The target is NH(3)-dependent NAD(+) synthetase (nadE) from Coprothermobacter proteolyticus.

Target sequence: MNTAMEETQRIEQFLRKALVSERKHGYLIGVSGGLDSAVVLKLLVQAVGKENVLGLILPDRDTEKKSTTLARSLLEQEKVPYKVISMTPLLRHLGVYKDMPLFLLPTRGLKESIVRRFYNDYTKKLNKPVFFAQWEEPPTQLPYFYEGIAYYRIKHRVRMATLYYYAEKNDYLLVGCTNLSERLIGFYVKYGDDVCDVAPIAHLYKTEVRQLSEYLSVPEDIRNRPPSPDLIPGITDEYSLGINYETLDQILAGLEEGKTAEDLKQLFPADIVELVINQVKFTQKLEGKPYMLKRA

Starting nanobody, numbered sequentially along the chain: DVQLVESGGGLVQPGGSLRLSCAASGFNFDQYAVGWFRQAPGKEREFIGAISYSGDSTYYAVSEKGRFTISRDNSKNTLYLQMNSLRPEDTAVYYCAAQENWYDLEDSSEFRYWGQGTLVTVSS

Computed backbone of the complex, before any changes:
């Protein structure tokens, strides 16, 4: 990465150019209360002005109240117009909340405890973190495995549909907040949070986004939060991955530099290196295209 | 039970000042943008202005610039409207209203909660 100043200028020019090229009036952004969307919001305001940005806060029943509070506070600080649109009625109508009957548990603390127990059990039975295991056929004795996958993935897809509806209503481009670390290991939901018109931080590792956040004066309470999609109680990015971003990004950067698996195993546990390398190779096969016959 | 209750209305002479209050209960007032509308007899409801959940941002209808000031006190769950240099055409029922958004502020259909109104009469 260039210096934070140079990289900010480069991204701002990219954002301005995309807006002109597509002949749109502004940018729509989902603001989660997390680091990545906060960095992108700051970049948008600097690039195109606060009056040409519309923020959406899209909570559901399971969204931590702090996430909505931080998102609202940041949008107010930046003087950006915003809407708060609960996804709960849509998700309830689809029956999503019945598949994971967390409503039977009286407190969020108990919900988080039970969810983490299922995740720990899955990790033990699948002999790998849940994120990496989701692509495999589990033993039939894993209750709620497919329901859990559908549970968190549908939330991203409902969010994507809502974001595009408001982008098109306003003749705005939808900006995405996916970073390079997430792209390389497939830590996104296909046809969900990977879908956007413009992706201004898709070339930056998570740790590089953190460096930009300091330069851009993103509030400390956002910068210090553990990364989380905030879709399932108790589950952060690093809990789901079983790897912290510092370690992940060092392995990914090593691969970018041409280091071999053996080189990386001198620095990191061998099982983690193999897990990351295999996931990167798997993700390279994901093109986002349907399986199609060639024209005869 | 959600309630928004306006007070402070009454008779005032042209050129005078009046301060309206709106007391909120039954919802998380400090998470809502709140605003003032008014409705004169025989006319449609008119947006006056709004203040963001934190109080850091205000937005006023173009016609009301300079005479009216909106403020809030989240510790008291109260919204205020300070009206100065009052004119006979300011005679109306004044309503407070609340919404979660900071967008489409003039669209009354976006406001989730409404008060019953307080009458302001400007007459000599």
């Amino acid at each position: 990465m260039n210096t934070a100043m140079e990289e900010t200028q480069r991204i701002e020019q990219f954002l301005r150019k995309a807006l002109v090229s597509e002949r749109k009036h502004g940018y729509l952004i989902g603001v989660s209360g997390g680091l990545d969307s906060a960095v992108v919001l700051k970049l948008l305001v600097q690039a195109v002005g606060k009056e040409n940005v519309l923020g959406l806060i899209l909570p559901d029943r399971d969204t931590e109240k702090k996430s909505t509070t931080l998102a609202r506070s940041l949008l107010e600080q930046e003087k950006v117009p915003y809407k708060v649109i609960s996804m709960t009625p849509l998700l309830r109508h689809l029956g999503v909340y019945k598949d994971m009957p967390l409503f039977l548990l009286p407190t969020r603390g108990l919900k988080e405890s039970i969810v983490r127990r299922f995740y720990n059990d899955y990790t033990k039975k699948l002999n790998k973190p849940v994120f990496f295991a989701q692509w495999e056929e589990p033993p039939t004795q894993l209750p709620y495995f497919y329901e859990g996958i559908a549970y968190y993935r549908i939330k991203h897809r409902v969010r994507m549909a809502t974001l595009y509806y408001y982008a098109e209503k306003n003749d705005y481009l939808l900006v995405g907040c996916t970073n390079l670390s997430e792209r390389l290991i497939g830590f996104y939901v296909k046809y969900g949070d990977d879908v956007c018109d413009v992706a201004p931080i898709a070339h930056l590792y998570k740790t590089e986004v953190r460096q930009l956040s300091e330069y851009l004066s993103v509030p400390e309470d956002i910068r210090n939060r553990p990364p989380s999609p905030d879709l399932i109680p108790g589950i952060t990015d690093e809990y789901s991955l079983g790897i912290n971003y510092e370690t992940l990004d060092q392995i990914l950067a090593g691969l970018e530099e041409g280091k071999t698996a053996e080189d990386l195993k001198q620095l990191f546990p061998a099982d983690i290196v193999e897990l990351v390398i295999n996931q990167v190779k798997f993700t390279q096969k994901l093109e986002g295209k349907p399986y199609m016959l060639k024209r005869a | 039970d959600v309630q928004l209750v306006e007070s402070g209305g009454g008779l005032v002479q042209p050129g005078g000042s009046l301060r309206l209050s709106c007391a909120a209960s039954g919802f998380n007032f400090d998470q809502y943008a709140v605003g003032w509308f008014r409705q004169a007899p025989g006319k449609e409801r008119e947006f006056i202005g709004a203040i963001s959940y934190s109080g850091d941002s205000t937005y006023y209808a173009v016609s009301e610039k300079g005479r009216f000031t909106i403020s809030r006190d989240n510790s008291k769950n109260t919204l205020y409207l300070q009206m100065n240099s009052l004119r006979p055409e300011d005679t109306a029922v004044y309503y407070c209203a609340a919404q979660e958004n900071w967008y489409d502020l003039e669209d009354s259909s976006e406001f989730r909660y409404w008060g019953q109104g307080t009458l302001v009469t400007v007459s000599s």

Every structure and binding effect described here was predicted by computation rather than measured.

## Mutant 1: S52N

S52N, in the binder's CDR2, ranked lower than the starting design and was dropped. The serine had hydrogen-bonded to target E76. Asparagine can also donate a hydrogen bond, but its larger amide may not have fitted the same spacing. That remained a guess, since the mutant could not be placed reliably on the target.

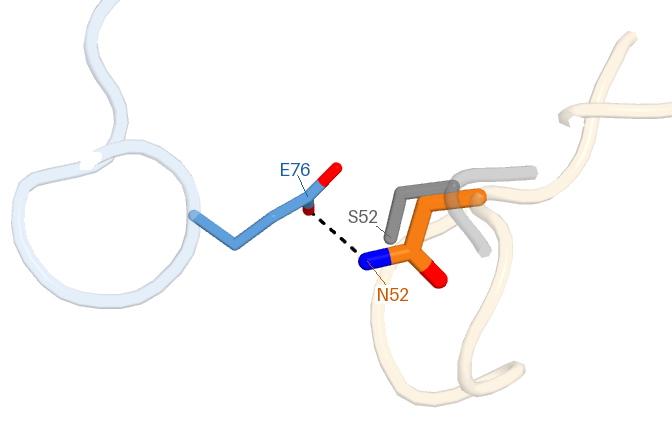
Close-up of S52N, with the old side chain in gray, the new one in orange and target E76 in blue. Each close-up shows one of several predicted models, with close polar atoms joined by dashes; the text follows the consensus of the predictions, so the two can differ.

## Mutant 2: D56N

Predicted affinity rose with D56N, also in CDR2, and this mutant became the working design. Both residues made a backbone hydrogen bond to target K79, so the contacts did not explain the gain. Removing a negative charge near target E76 may have eased some repulsion.

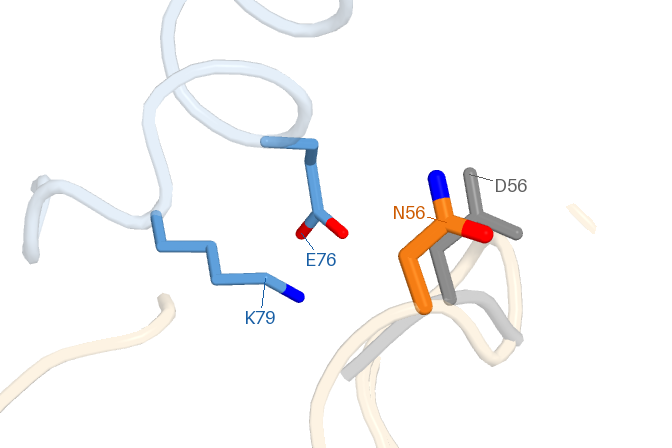
Close-up of D56N with target E76 and K79.

## Mutant 3: Y103W

The CDR3 edit Y103W underperformed badly in silico and was discarded. The tyrosine had rested against target L54 and K83 and hydrogen-bonded to N170. With tryptophan, no dependable binding mode emerged. The larger ring system, which lacks the hydroxyl, perhaps overfilled the space.

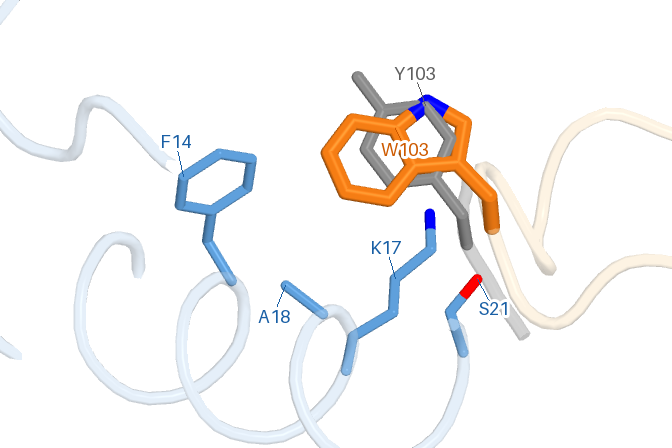
Y103W, with the old binder laid onto the new pose and target F14, K17, A18 and S21 drawn.

## Mutant 4: W102I

Next door in CDR3, W102I had a strongly negative predicted effect, so the tryptophan stayed. It had lain against target Y82, and their backbones had shared a hydrogen bond. The mutant's placement was uncertain. Isoleucine has the same backbone groups, which suggested that the broad, flat indole was what held the loop against this target strand.

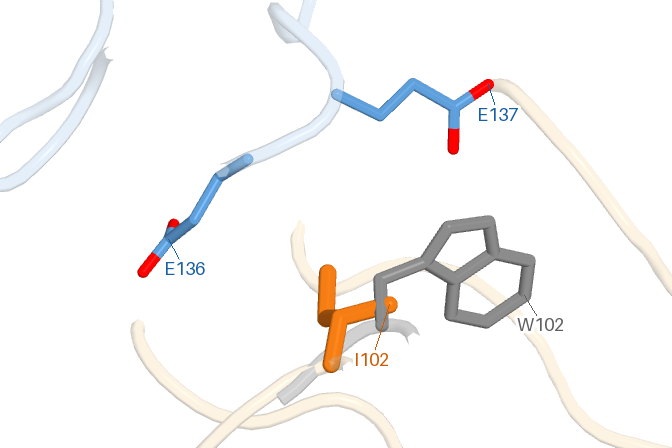
W102I, with the old binder superposed on the new pose and target E136 and E137 drawn.

## Mutant 5: N101K

With N101K in CDR3, predicted affinity fell sharply, and the edit was not kept. The asparagine had leaned on target K83 and hydrogen-bonded to the backbone of V84, whereas the mutant gave no convincing complex. A long, positive side chain beside K83 could have caused both crowding and repulsion.

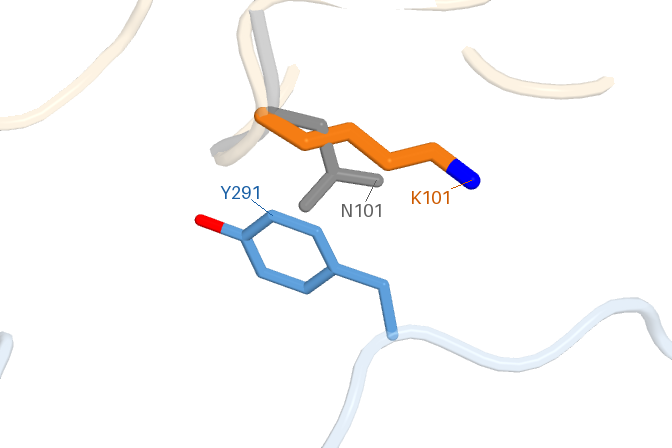
N101K, with the old binder laid onto the new pose and target Y291 drawn.

## Mutant 6: N101E

N101E put the opposite charge at the same position and ranked far lower than the working design, which stood. Glutamate might in principle have paired with target K83, but no trustworthy arrangement replaced the asparagine's contacts. Since both charges failed, the likelier problem was side-chain length, or the cost of burying any charge against the strand.

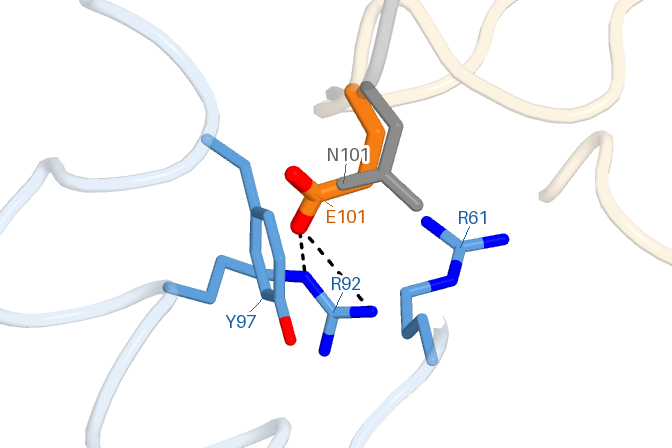
N101E, with the old binder superposed on the new pose and target R61, R92 and Y97 drawn.

## Mutant 7: N101G

The modelled interface improved greatly with N101G, which joined D56N in the working design. Glycine gave up the asparagine's hydrogen bond to target V84 and only grazed Y82 and K83. The gains appeared elsewhere in the binder: Q31 settled against target R72, Y53 hydrogen-bonded to target E76, and E100 formed a salt bridge with R72.

Having no side chain and more backbone freedom, glycine probably let the surrounding loops seat better. Tight space here would also account for the poor showing of lysine and glutamate.

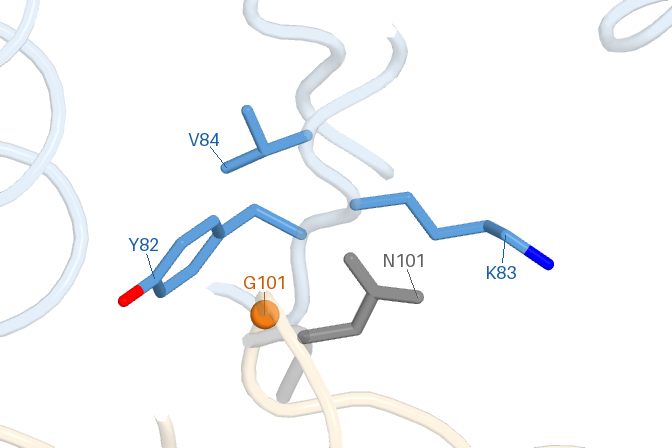
Close-up of N101G with target Y82, K83 and V84.

## Mutant 8: E110Y

E110Y, further along CDR3, lowered predicted affinity steeply and was set aside. The glutamate had formed a salt bridge with target K83, and the mutant had no well-defined position on the target. A bulky, neutral ring presumably could not stand in for that charge pairing.

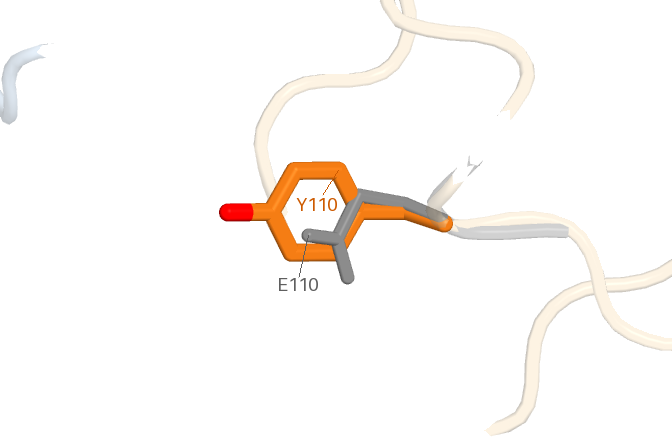
E110Y, with the old binder laid onto the new pose and no target residue near enough to draw.

## Mutant 9: Q31W

In CDR1, Q31W made the modelled interface deteriorate markedly and was rejected. Tryptophan lay against target R72, as glutamine had. Binder N56 gained a backbone hydrogen bond to target E76 and binder E100 gained packing against R72, but binder Y53 lost its hydrogen bond to E76. The large ring may have nudged the loops into a poorer fit that the added contacts could not offset.

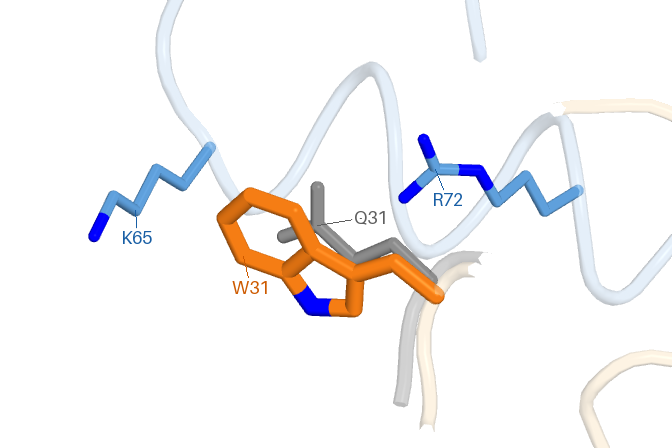
Close-up of Q31W with target K65 and R72.

## Mutant 10: Q31M

Q31M ranked far lower than the working design and was not carried forward. Methionine kept the contact with target R72, yet binder Y53 again lost its bond to target E76, and binder E100 lost a main-chain hydrogen bond with target V84. Alongside the tryptophan result, this suggested that a hydrophobic side chain was ill suited to this charged helical surface.

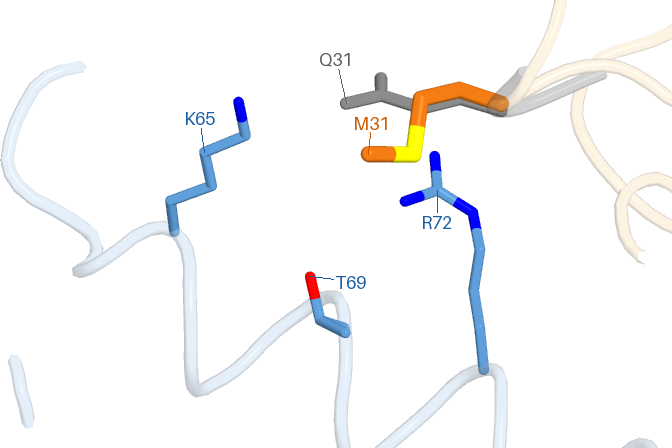
Close-up of Q31M with target K65, T69 and R72.

## Mutant 11: Q31E

The predicted effect of Q31E was slightly positive, and it entered the working design. Glutamate, nearly the same shape as glutamine, stayed against target R72 and added a salt bridge to target K65. The small size of the gain may have reflected the cost of stripping water from the charged groups.

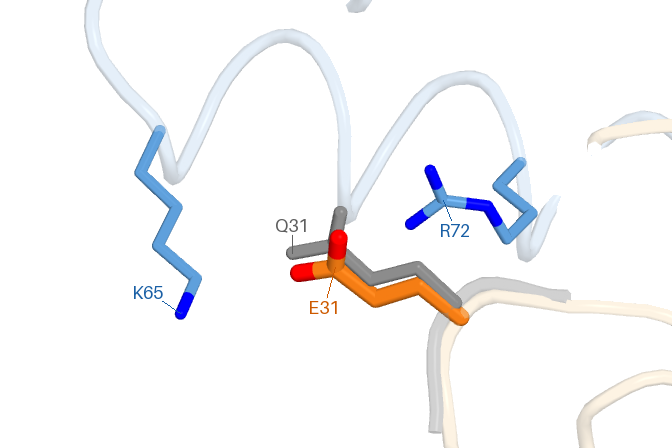
Close-up of Q31E with target K65 and R72.

## Mutant 12: N56H

Back in CDR2, N56H left predicted affinity essentially unchanged, so the asparagine was retained. By this stage N56 merely brushed target E76, and histidine did likewise. The position seemed peripheral, consistent with the earlier gain coming from losing the aspartate's charge.

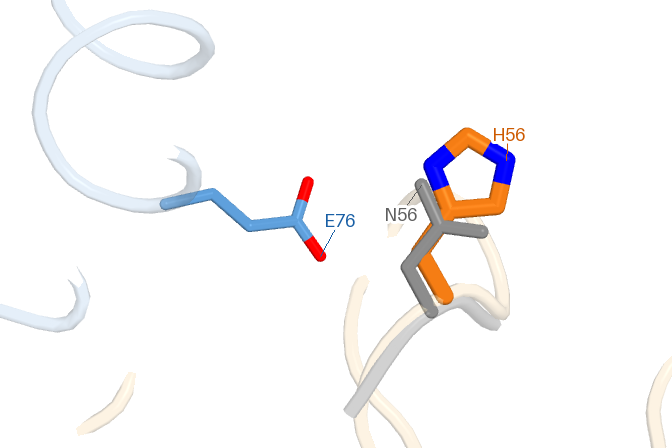
Close-up of N56H with target E76.

## Mutant 13: E100W

E100W, in CDR3, underperformed by a wide margin in silico and was dropped. Tryptophan preserved the glutamate's main-chain hydrogen bond and packing with target V84, and also reached S86. However, the salt bridge to target R72 vanished, as did the links from binder E31 to target K65 and from binder Y53's hydrogen bond to target E76. Extra packing apparently could not replace a charge pair that helped align the other loops.

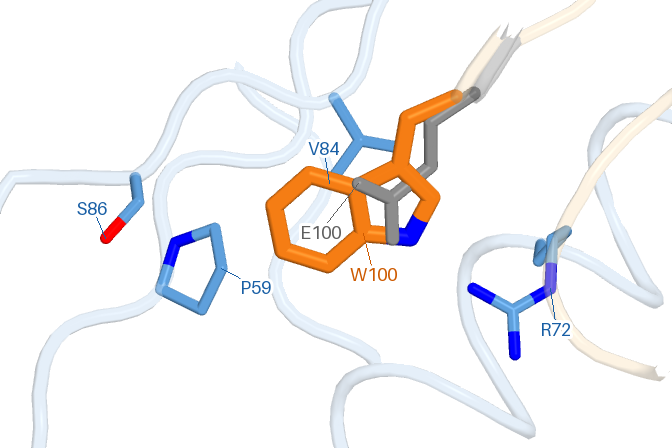
Close-up of E100W with target P59, R72, V84 and S86.

## Mutant 14: Y53L

Predicted affinity fell a long way with Y53L in CDR2, leaving the working design as it was. Tyrosine had spanned target R72 and E76 and hydrogen-bonded to the latter, while leucine kept only the packing against E76. Binder E31 switched its salt bridge from target K65 to R72, and binder S54 lost its hydrogen bond to E76. Binder E100 gained packing against R72 but lost its main-chain bond with target V84. Changes across all three loops suggested that the tyrosine helped set the nanobody's orientation.

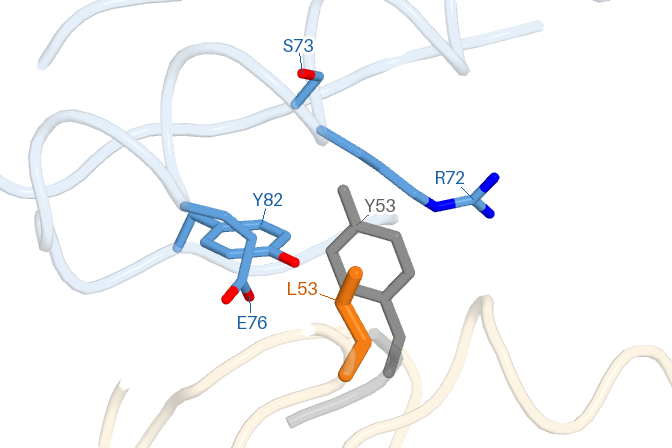
Close-up of Y53L with target R72, S73, E76 and Y82.

## The final design

The best design was Q31E+D56N+N101G. It ranked far higher than the start, with N101G providing the largest step, and its interface was predicted with moderate confidence.

Final sequence: DVQLVESGGGLVQPGGSLRLSCAASGFNFDEYAVGWFRQAPGKEREFIGAISYSGNSTYYAVSEKGRFTISRDNSKNTLYLQMNSLRPEDTAVYYCAAQEGWYDLEDSSEFRYWGQGTLVTVSS

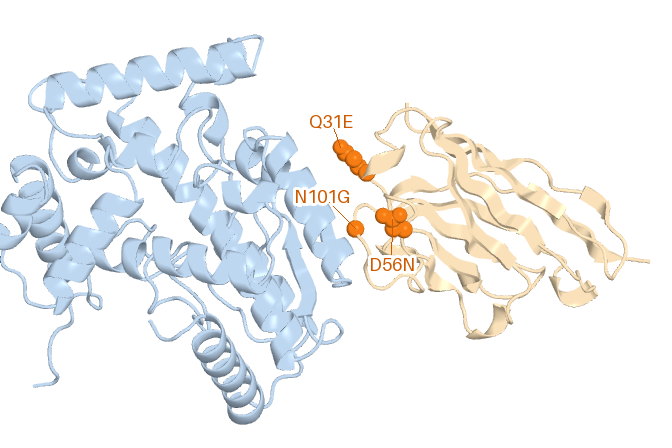
The whole final complex, with the target in pale blue, the binder in pale orange and the side chains that differ from the start as orange spheres.

## What the predictions favored

Along the target strand from Y82 to V84, the predictions favored a CDR3 that paired backbone to backbone through E100 and W102, with glycine between them. Tryptophan at binder position 102 covered target Y82, and tyrosine at 103 covered target L54 and K83.

The target's basic residues were best met by acidic ones: binder E31 for K65, E100 for R72 and E110 for K83. Target E76 took hydrogen bonds from the hydroxyl-bearing binder residues S52, Y53 and S54, and a neutral polar residue was preferred to aspartate nearby at binder position 56.

The binder edits to avoid, on these predictions, were long charged side chains at 101, hydrophobic ones at 31, aromatics in place of the glutamates at 100 and 110, aliphatics in place of the rings at 53 and 102, and larger residues at 52 and 103.